Recognition of a Flavobacterium IPExxxVDY family protein by a minibinder

The target, an IPExxxVDY family protein from Flavobacterium or possibly one domain of it, has this sequence: MAVHKLVIDDFEEADFQLIAIHTTLEDYRLAYFINQNLPILLSRSKKEIQTSFQTIKTGFTRFVFEDPDNQIAWNLIENKKEIAISQKNKGQTLFENTEEFTNTLYLVPEYKKVDFFFKIDAEKSQINIAGLMEKIKNIPSLTTLYQVDKSKIKSKNNLIF

The starting design is a minibinder of 83 residues: NKKNLKNIDIDDEKDRIYFQKILNALFPPEETEEPGKELLKVAKEKGKLNELEDIMFEVVDEEMEKGDIDLEEIVEKIKERLQ

This is the structural model for those sequences.
């Protein structure tokens, strides 16, 4: 049962559309509202998008719906997350004030205002992207919604999974 | 509204998926299928199909605020509110 997989060396020509979403919604609420407005059923995946940042390895949440009969894959992808970083300078930070600091990590750092990417792996003729975005706009609490120009993405490896 | 819940057929797999939306937002589908069937059955028996979505969301919101979520606990709390 085949799922669309992006070949890394052909990113810009690959058959997928990418929608950027800025919202104050929690990830599970956004996934739920997408399921309400589109005929898909996103599910939280145990296969997070793994990345490394300054030797810190972390997984970014993704929600997936696969339609193998039509060779379409839908992914809602977390773009930013806060992680706790323990400060261990000279031991004193660890003991006297072992505070965890929060740091914001980005899957696609050139798009820091984007909270989520909605990635649809499908032949272009199968997806009416304008109609899709119109339905997504019905979701409450979305601030910004736009189609991403794939040629401007620098962090291409992080969108191949 | 698009969720014609009165017509949900518990024996139809596609119909059962409607009630799994929030659970699947937290847990993978292989874990939520049986709990989803149970919740839909209880909601139908109690005449609360129209309320099921809101009840599930309330419980999920409460459990996510606590930060340590457990599918069995979420399911039990939803069932309690369906009573």
């Amino acid at each position: 049962m085949a799922v669309h997989k992006l070949v890394i060396d052909d990113f810009e020509e690959a058959d997928f559309q990418l929608i950027a979403i800025h919202t104050t919604l929690e990830d599970y609420r956004l996934a739920y509202f997408i399921n309400q407005n589109l005929p898909i059923l996103l599910s939280r995946s145990k296969k997070e998008i793994q990345t490394s940042f300054q030797t810190i390895k972390t997984g970014f949440t993704r929600f997936v719906f696969e339609d193998p009969d039509n060779q379409i894959a839908w992914n809602l992808i977390e773009n930013k997350k806060e992680i706790a970083i323990s400060q261990k300078n000279k031991g004193q930070t660890l003991f006297e004030n072992t505070e965890e600091f929060t740091n914001t990590l980005y899957l696609v750092p050139e798009y820091k205002k984007v909270d989520f990417f909605f990635k649809i792996d499908a032949e272009k003729s199968q997806i009416n992207i304008a109609g899709l975005m119109e339905k997504i706009k019905n979701i409450p609490s979305l601030t910004t919604l736009y189609q991403v120009d794939k040629s401007k993405i620098k962090s291409k490896n992080n969108l191949i999974f | 509204n698009k969720k014609n819940l009165k017509n949900i057929d518990i024996d139809d797999e596609k119909d059962r998926i409607y009630f799994q939306k929030i659970l699947n937002a937290l847990f993978p589908p292989e874990e939520t299928e049986e709990p989803g069937k149970e919740l839909l059955k209880v909601a139908k028996e109690k005449g609360k199909l129209n309320e099921l979505e809101d009840i599930m969301f309330e419980v999920v919101d409460e459990e996510m605020e606590k930060g340590d979520i457990d599918l069995e606990e979420i399911v039990e709390k939803i069932k309690e509110r369906l009573q």

The site has a helical part, which presents target Y28, R29, Y32, N35 and Q36, and a loop part, made of target L41, L42, S43, R44 and K46, with F63 on a nearby strand. In the starting design, the binder's fourth helix meets target Y28, R29 and Y32, its second helix spans both parts, and its third touches the loop. All the structures described here, and every gain or loss in binding, are computed predictions that no measurement has checked.

The first candidate combines A25G in the binder's second helix with P29K in its third. The predicted effect is positive, and both changes are carried forward. Binder A25 only grazes target Y28, A31, R44 and F63, whereas G25 makes a backbone hydrogen bond to target R44. Binder P29 rests against target S43, and K29 forms a backbone hydrogen bond with it. Removing a methyl group and a rigid ring may let the main chain settle against the target loop, though neither change can be credited alone.

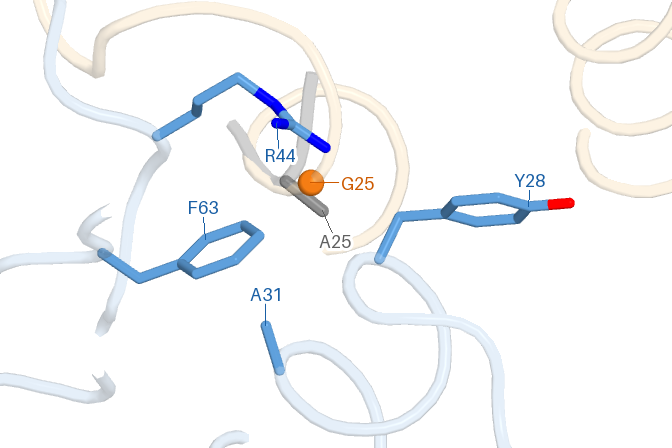
Binder A25G is shown with target Y28, A31, R44 and F63, with the old side chain gray, the new one orange and the target's residues blue. Dashes in these pictures mark polar contacts in a single prediction; only those that persist from model to model count as bonds in the text.

N24S, in the second helix, has a negative predicted effect relative to the best design so far. Serine keeps the asparagine's contact with target S43 and its main-chain hydrogen bond with target R44, and adds a bond to the backbone of target L42. Binder K29, however, loses its bond to target S43, so the local gain may be paid for further along the chain.

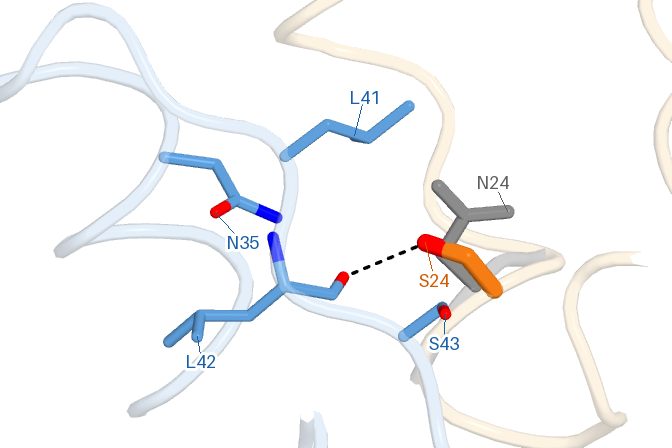
Binder N24S is shown with target N35, L41, L42 and S43.

The next candidate makes the change P28D in the loop after the binder's second helix, and the predicted effect is strongly negative. The proline lies against target K46, while the aspartate variant cannot be placed reliably on the target. An acid beside a lysine might seem attractive, but proline probably supplies a loop shape or a packing surface that charge cannot replace.

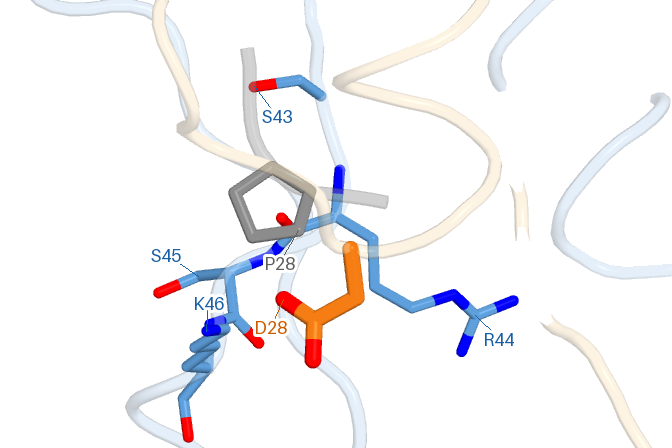
Binder P28D, laid onto the earlier design's pose, is shown with target S43, R44, S45 and K46.

For I22L, in the second helix, the predicted effect is negative. Both side chains pack against target Y32, so the contacts do not explain the difference. Isoleucine branches closer to the backbone than leucine, and may simply fit the space beside the ring better.

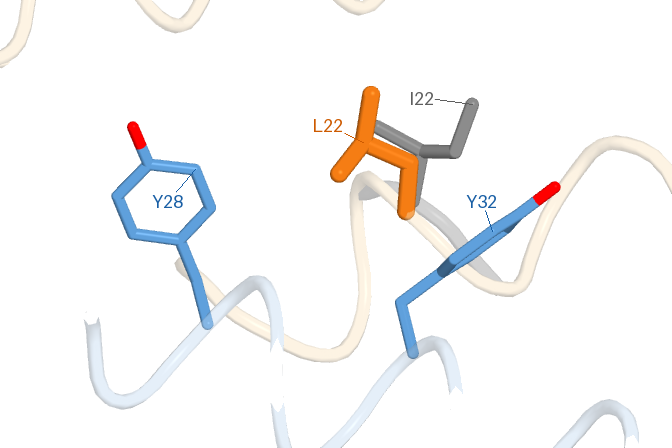
Binder I22L is shown with target Y28 and Y32.

Pairing P28Y in the binder's loop with D61Q in its fourth helix gives a strongly negative predicted effect. Beforehand, binder P28 touches target K46, and binder D61 makes a hydrogen bond to target Y28 and a salt bridge with target R29. Afterwards no dependable binding arrangement emerges. Glutamine lacks the charge for a salt bridge and tyrosine lacks proline's backbone constraint, so either change could be responsible.

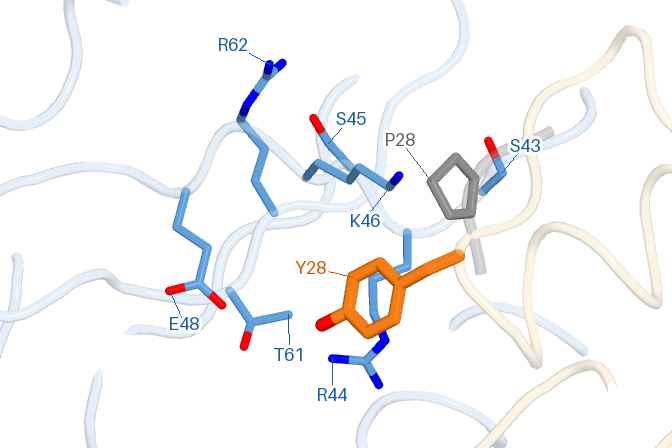
Binder P28Y, laid onto the earlier design's pose, is shown with target residues including S43, R44, K46 and E48.

With N24K, in the second helix, the predicted effect is large and negative. Binder N24 sits against target S43 and pairs its backbone with that of target R44, but the lysine variant's position is uncertain. Since serine also does worse here, the site seems to prefer the size and neutral amide of asparagine, even though its hydrogen bond comes from the main chain.

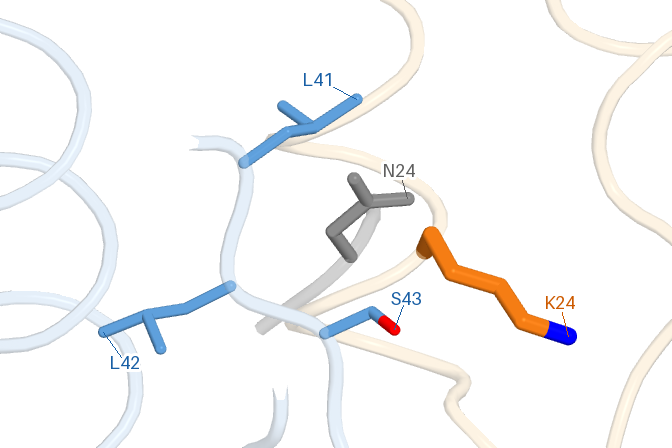
Binder N24K, laid onto the earlier design's pose, is shown with target L41, L42 and S43.

Another candidate joins L26I in the second helix to V60M in the fourth. Its predicted effect is negative. Both original residues press against target Y28. Binder I26 still does, and makes a backbone hydrogen bond to target R44, but M60 hardly reaches the ring. The binder also shifts: its K21 loses contact with target Y32 and a hydrogen bond to target Q36, and its K29 loses the bond to target S43. Shape around target Y28 appears to matter even when the side chains stay hydrophobic.

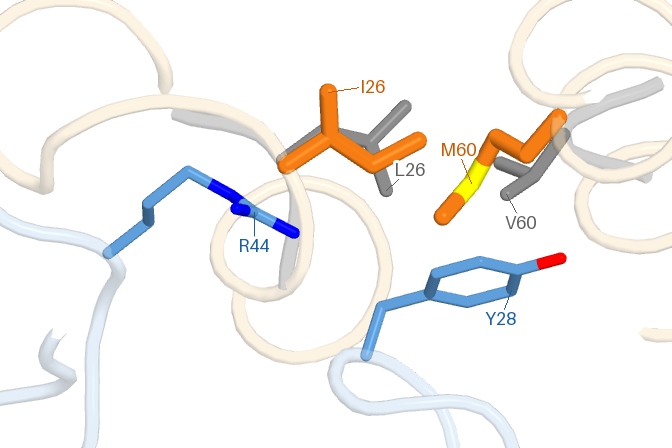
Binder L26I and V60M are shown with target Y28 and R44.

F27D and P28L, neighbors in the binder's loop, together have a strongly negative predicted effect. Binder F27 only brushes target S43 and R44, and P28 meets target K46. With both replaced, the complex cannot be modelled with confidence. Every replacement of this proline tried so far has fared badly, which suggests a structural role, although exchanging phenylalanine for an acid may add its own cost.

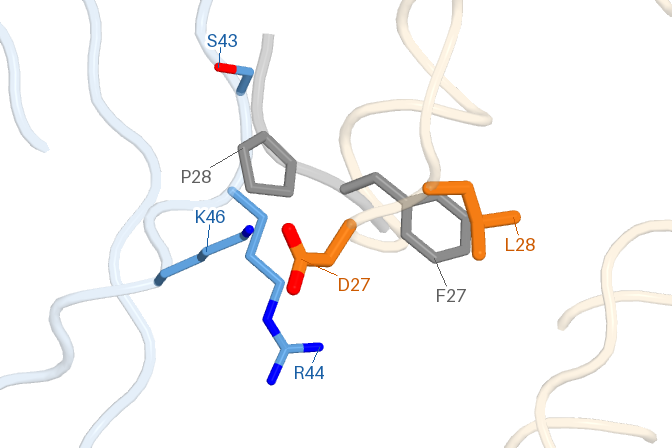
Binder F27D and P28L are shown with target S43, R44 and K46.

The change Q20L, in the second helix, has a positive predicted effect and joins A25G and P29K in the best design so far. Neither glutamine nor leucine holds a steady contact with the target. Elsewhere, binder Y18 gains contact with target L41, binder K21 loses both its contact with L41 and its bond to the backbone of target N35, and binder N24 stops touching target S43. These exchanges do not readily explain the gain. Leucine favors helices and may act through the binder's own structure.

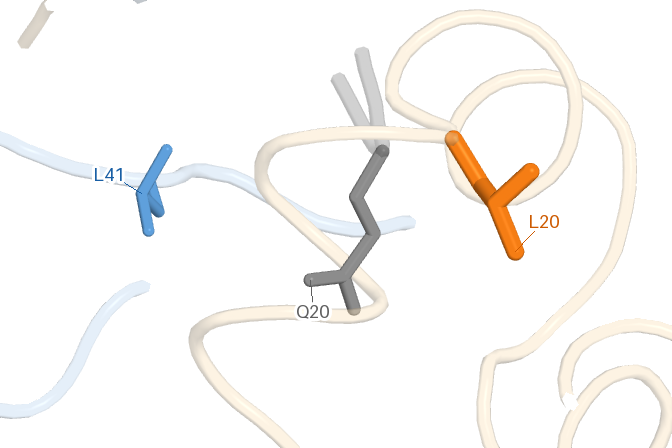
Binder Q20L is shown with target L41.

When K14H in the second helix is combined with E53V in the fourth, the predicted effect is strongly negative. Binder K14 lightly touches target L41, while H14 has no consistent partner. Binder E53 both lies against target Y32 and hydrogen-bonds to it, whereas valine, shorter and nonpolar, only grazes it. Binder Y18 also loses its contact with target L41. The missing hydrogen bond is a plausible cause, but this pair cannot establish that.

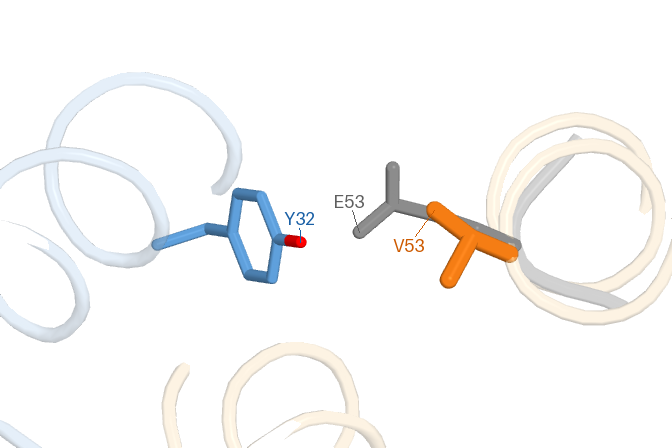
Binder E53V is shown with target Y32, with the old binder laid onto the new pose.

E53V alone also has a strongly negative predicted effect. Without the glutamate that engages target Y32, the binder finds no well-defined position. This change is therefore damaging enough without K14H, probably because a valine side chain cannot accept a hydrogen bond from the tyrosine hydroxyl.

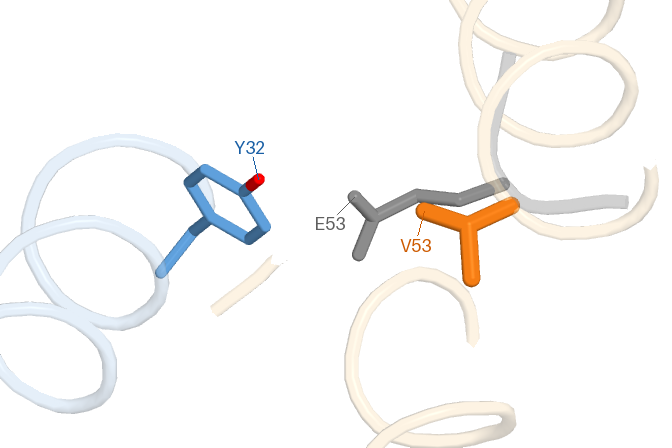
Binder E53V, laid onto the earlier design's pose, is shown with target Y32.

For K14W, in the second helix, the predicted effect is large and negative. Where lysine scarcely meets target L41, tryptophan packs against target L41 and F65. Binder K21 also regains contact with L41, and binder E31 settles against target K46. These added contacts do not account for the result, and they show that a more extensive interface need not be predicted to bind better.

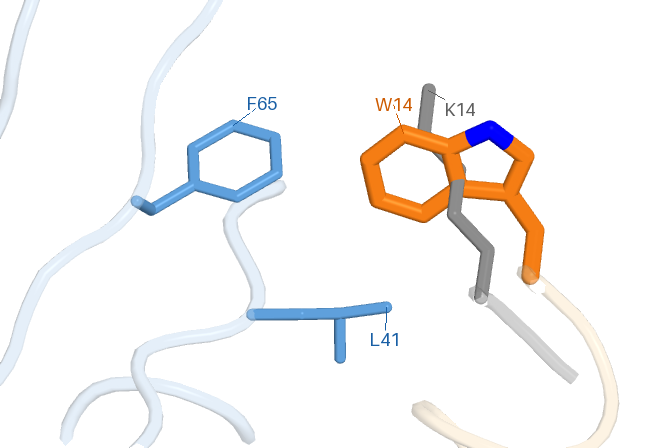
Binder K14W is shown with target L41 and F65.

The next candidate carries D61W and M64V, both in the fourth helix, and its predicted effect is strongly negative. In the best design so far, binder D61 forms a salt bridge with target R29 and binder M64 leans on target Y28. The variant has no trustworthy placement. As with D61Q, the charge facing the arginine is removed, but both candidates include another change, so the aspartate's importance remains an inference.

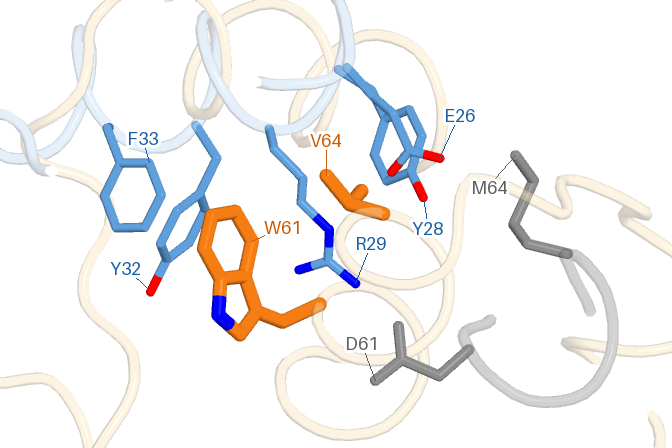
Binder D61W and M64V, laid onto the earlier design's pose, are shown with target E26, Y28, R29, Y32 and F33.

F57L, in the fourth helix, has an essentially neutral predicted effect and is not kept. Phenylalanine contacts target R29 and Y32, while leucine retains only Y32. A smaller hydrophobic group against the tyrosine seems sufficient, with no strict need for an aromatic ring.

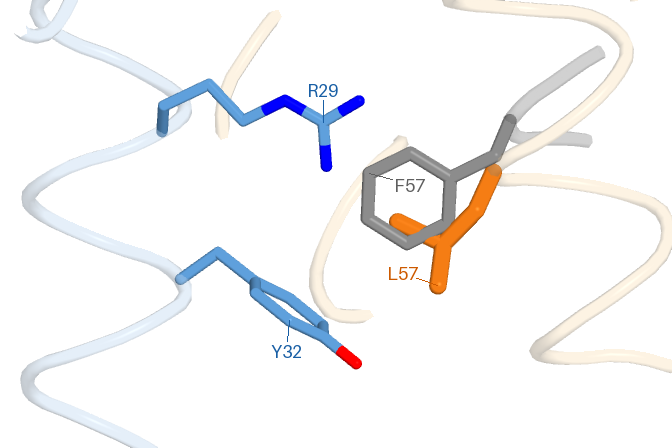
Binder F57L is shown with target R29 and Y32.

With Y18R, in the second helix, the predicted effect is positive, and this candidate becomes the best design so far. The tyrosine rests on target L41, whereas the arginine has no lasting target contact. Elsewhere, binder N24 regains target S43, binder F57 reaches target Y28, and binder D61 hydrogen-bonds to that same tyrosine. Binder E53 stops packing against target Y32 but keeps its hydrogen bond. Releasing a peripheral contact may let the binder sit better over the center of the site.

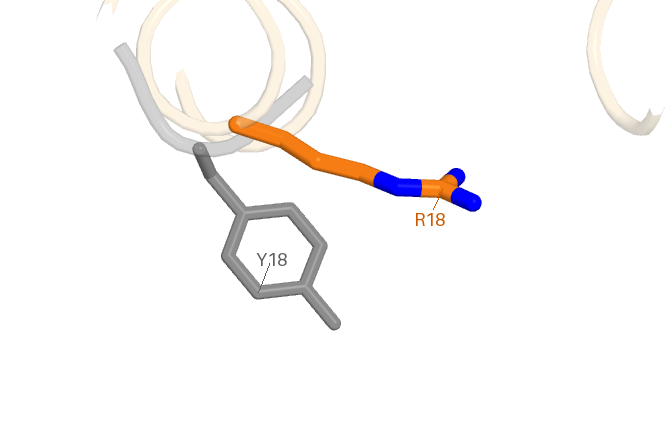
Binder Y18R is shown with the old binder laid onto the new pose and no target residue close enough to draw.

Together, E53L and F57Y in the fourth helix have a strongly negative predicted effect. The original binder E53 bonds to target Y32, and F57 lies among target Y28, R29 and Y32, but the variant's contacts cannot be assigned reliably. Leucine, like valine, has no side-chain hydrogen bond acceptor, so the outcome agrees with that of E53V. The part played by the added hydroxyl at position 57 is unknown.

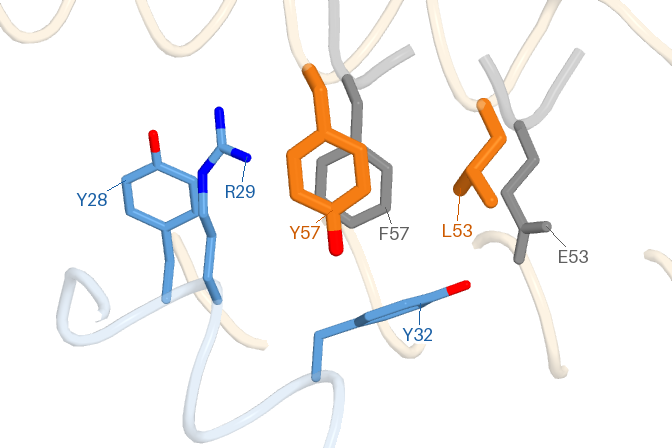
Binder F57Y and E53L are shown with target Y28, R29 and Y32.

The change I22T, in the second helix, gives a large negative predicted effect. Isoleucine packs against target Y32, and the smaller, more polar threonine only skims it. Threonine keeps isoleucine's branching near the backbone and leucine keeps its hydrophobic bulk, yet both do worse, which suggests that this position needs the two properties together.

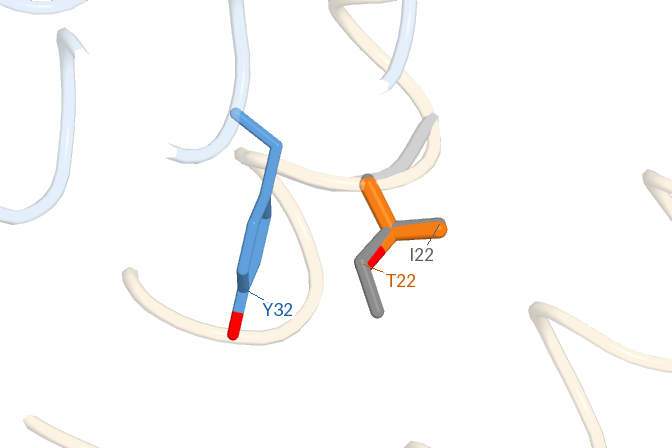
Binder I22T is shown with target Y32.

For E31D, in the third helix, the predicted effect is about neutral, and glutamate stays. Binder E31 makes only marginal contact with target K46, while D31 forms a salt bridge with it. An ion pair at the edge of an interface may gain little, because water already solvates both charges well.

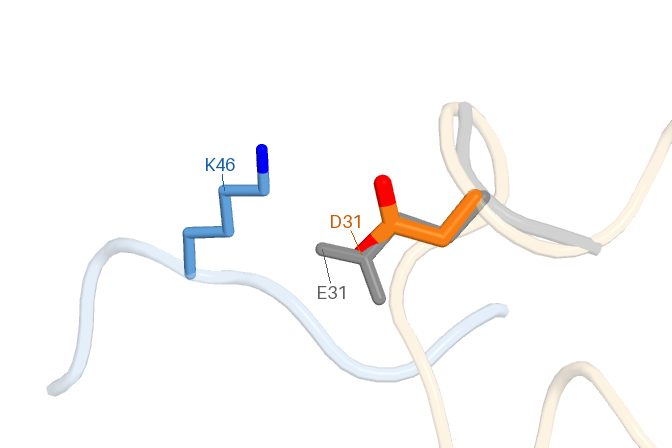
Binder E31D is shown with target K46.

The best design overall carries Y18R, Q20L, A25G and P29K, and its predicted binding is far better than that of the start. Its sequence is: NKKNLKNIDIDDEKDRIRFLKILNGLFPKEETEEPGKELLKVAKEKGKLNELEDIMFEVVDEEMEKGDIDLEEIVEKIKERLQ

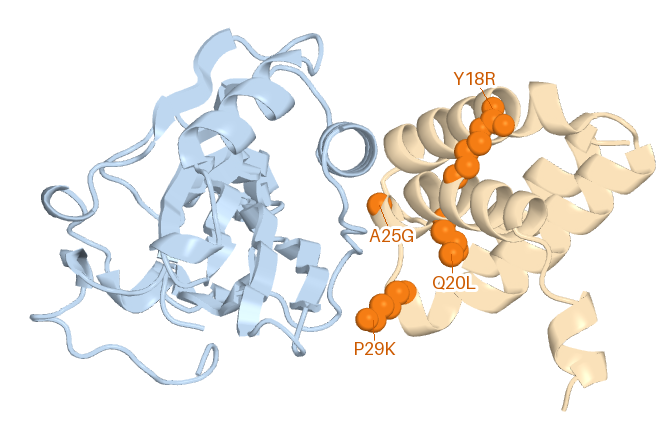
The whole final complex is shown with the target pale blue, the binder pale orange and the side chains that differ from the start as orange spheres.

In this confidently modelled complex, the predictions favor a binder that surrounds target Y28 and Y32 with well-fitted hydrophobic groups and offers each a polar partner. For target Y32, that means isoleucine at binder position 22, glutamate at 53 and phenylalanine or leucine at 57, with binder K21 lying alongside and reaching target N35 and Q36. For target Y28, it means binder L26, V60 and M64, plus an aspartate at 61 that also pairs with target R29, although these positions were only changed in pairs.

Along the target loop, the predictions favor main-chain hydrogen bonds from binder N24, G25 and L26 to target R44, with binder P28 against target K46. Glycine at 25 is favored in company with lysine at 29, while binder R18 and L20 appear to help indirectly. The predictions argue against replacing binder N24 or P28, putting a nonpolar residue at 53 or a small polar one at 22, and adding tryptophan at 14 for the sake of extra contact.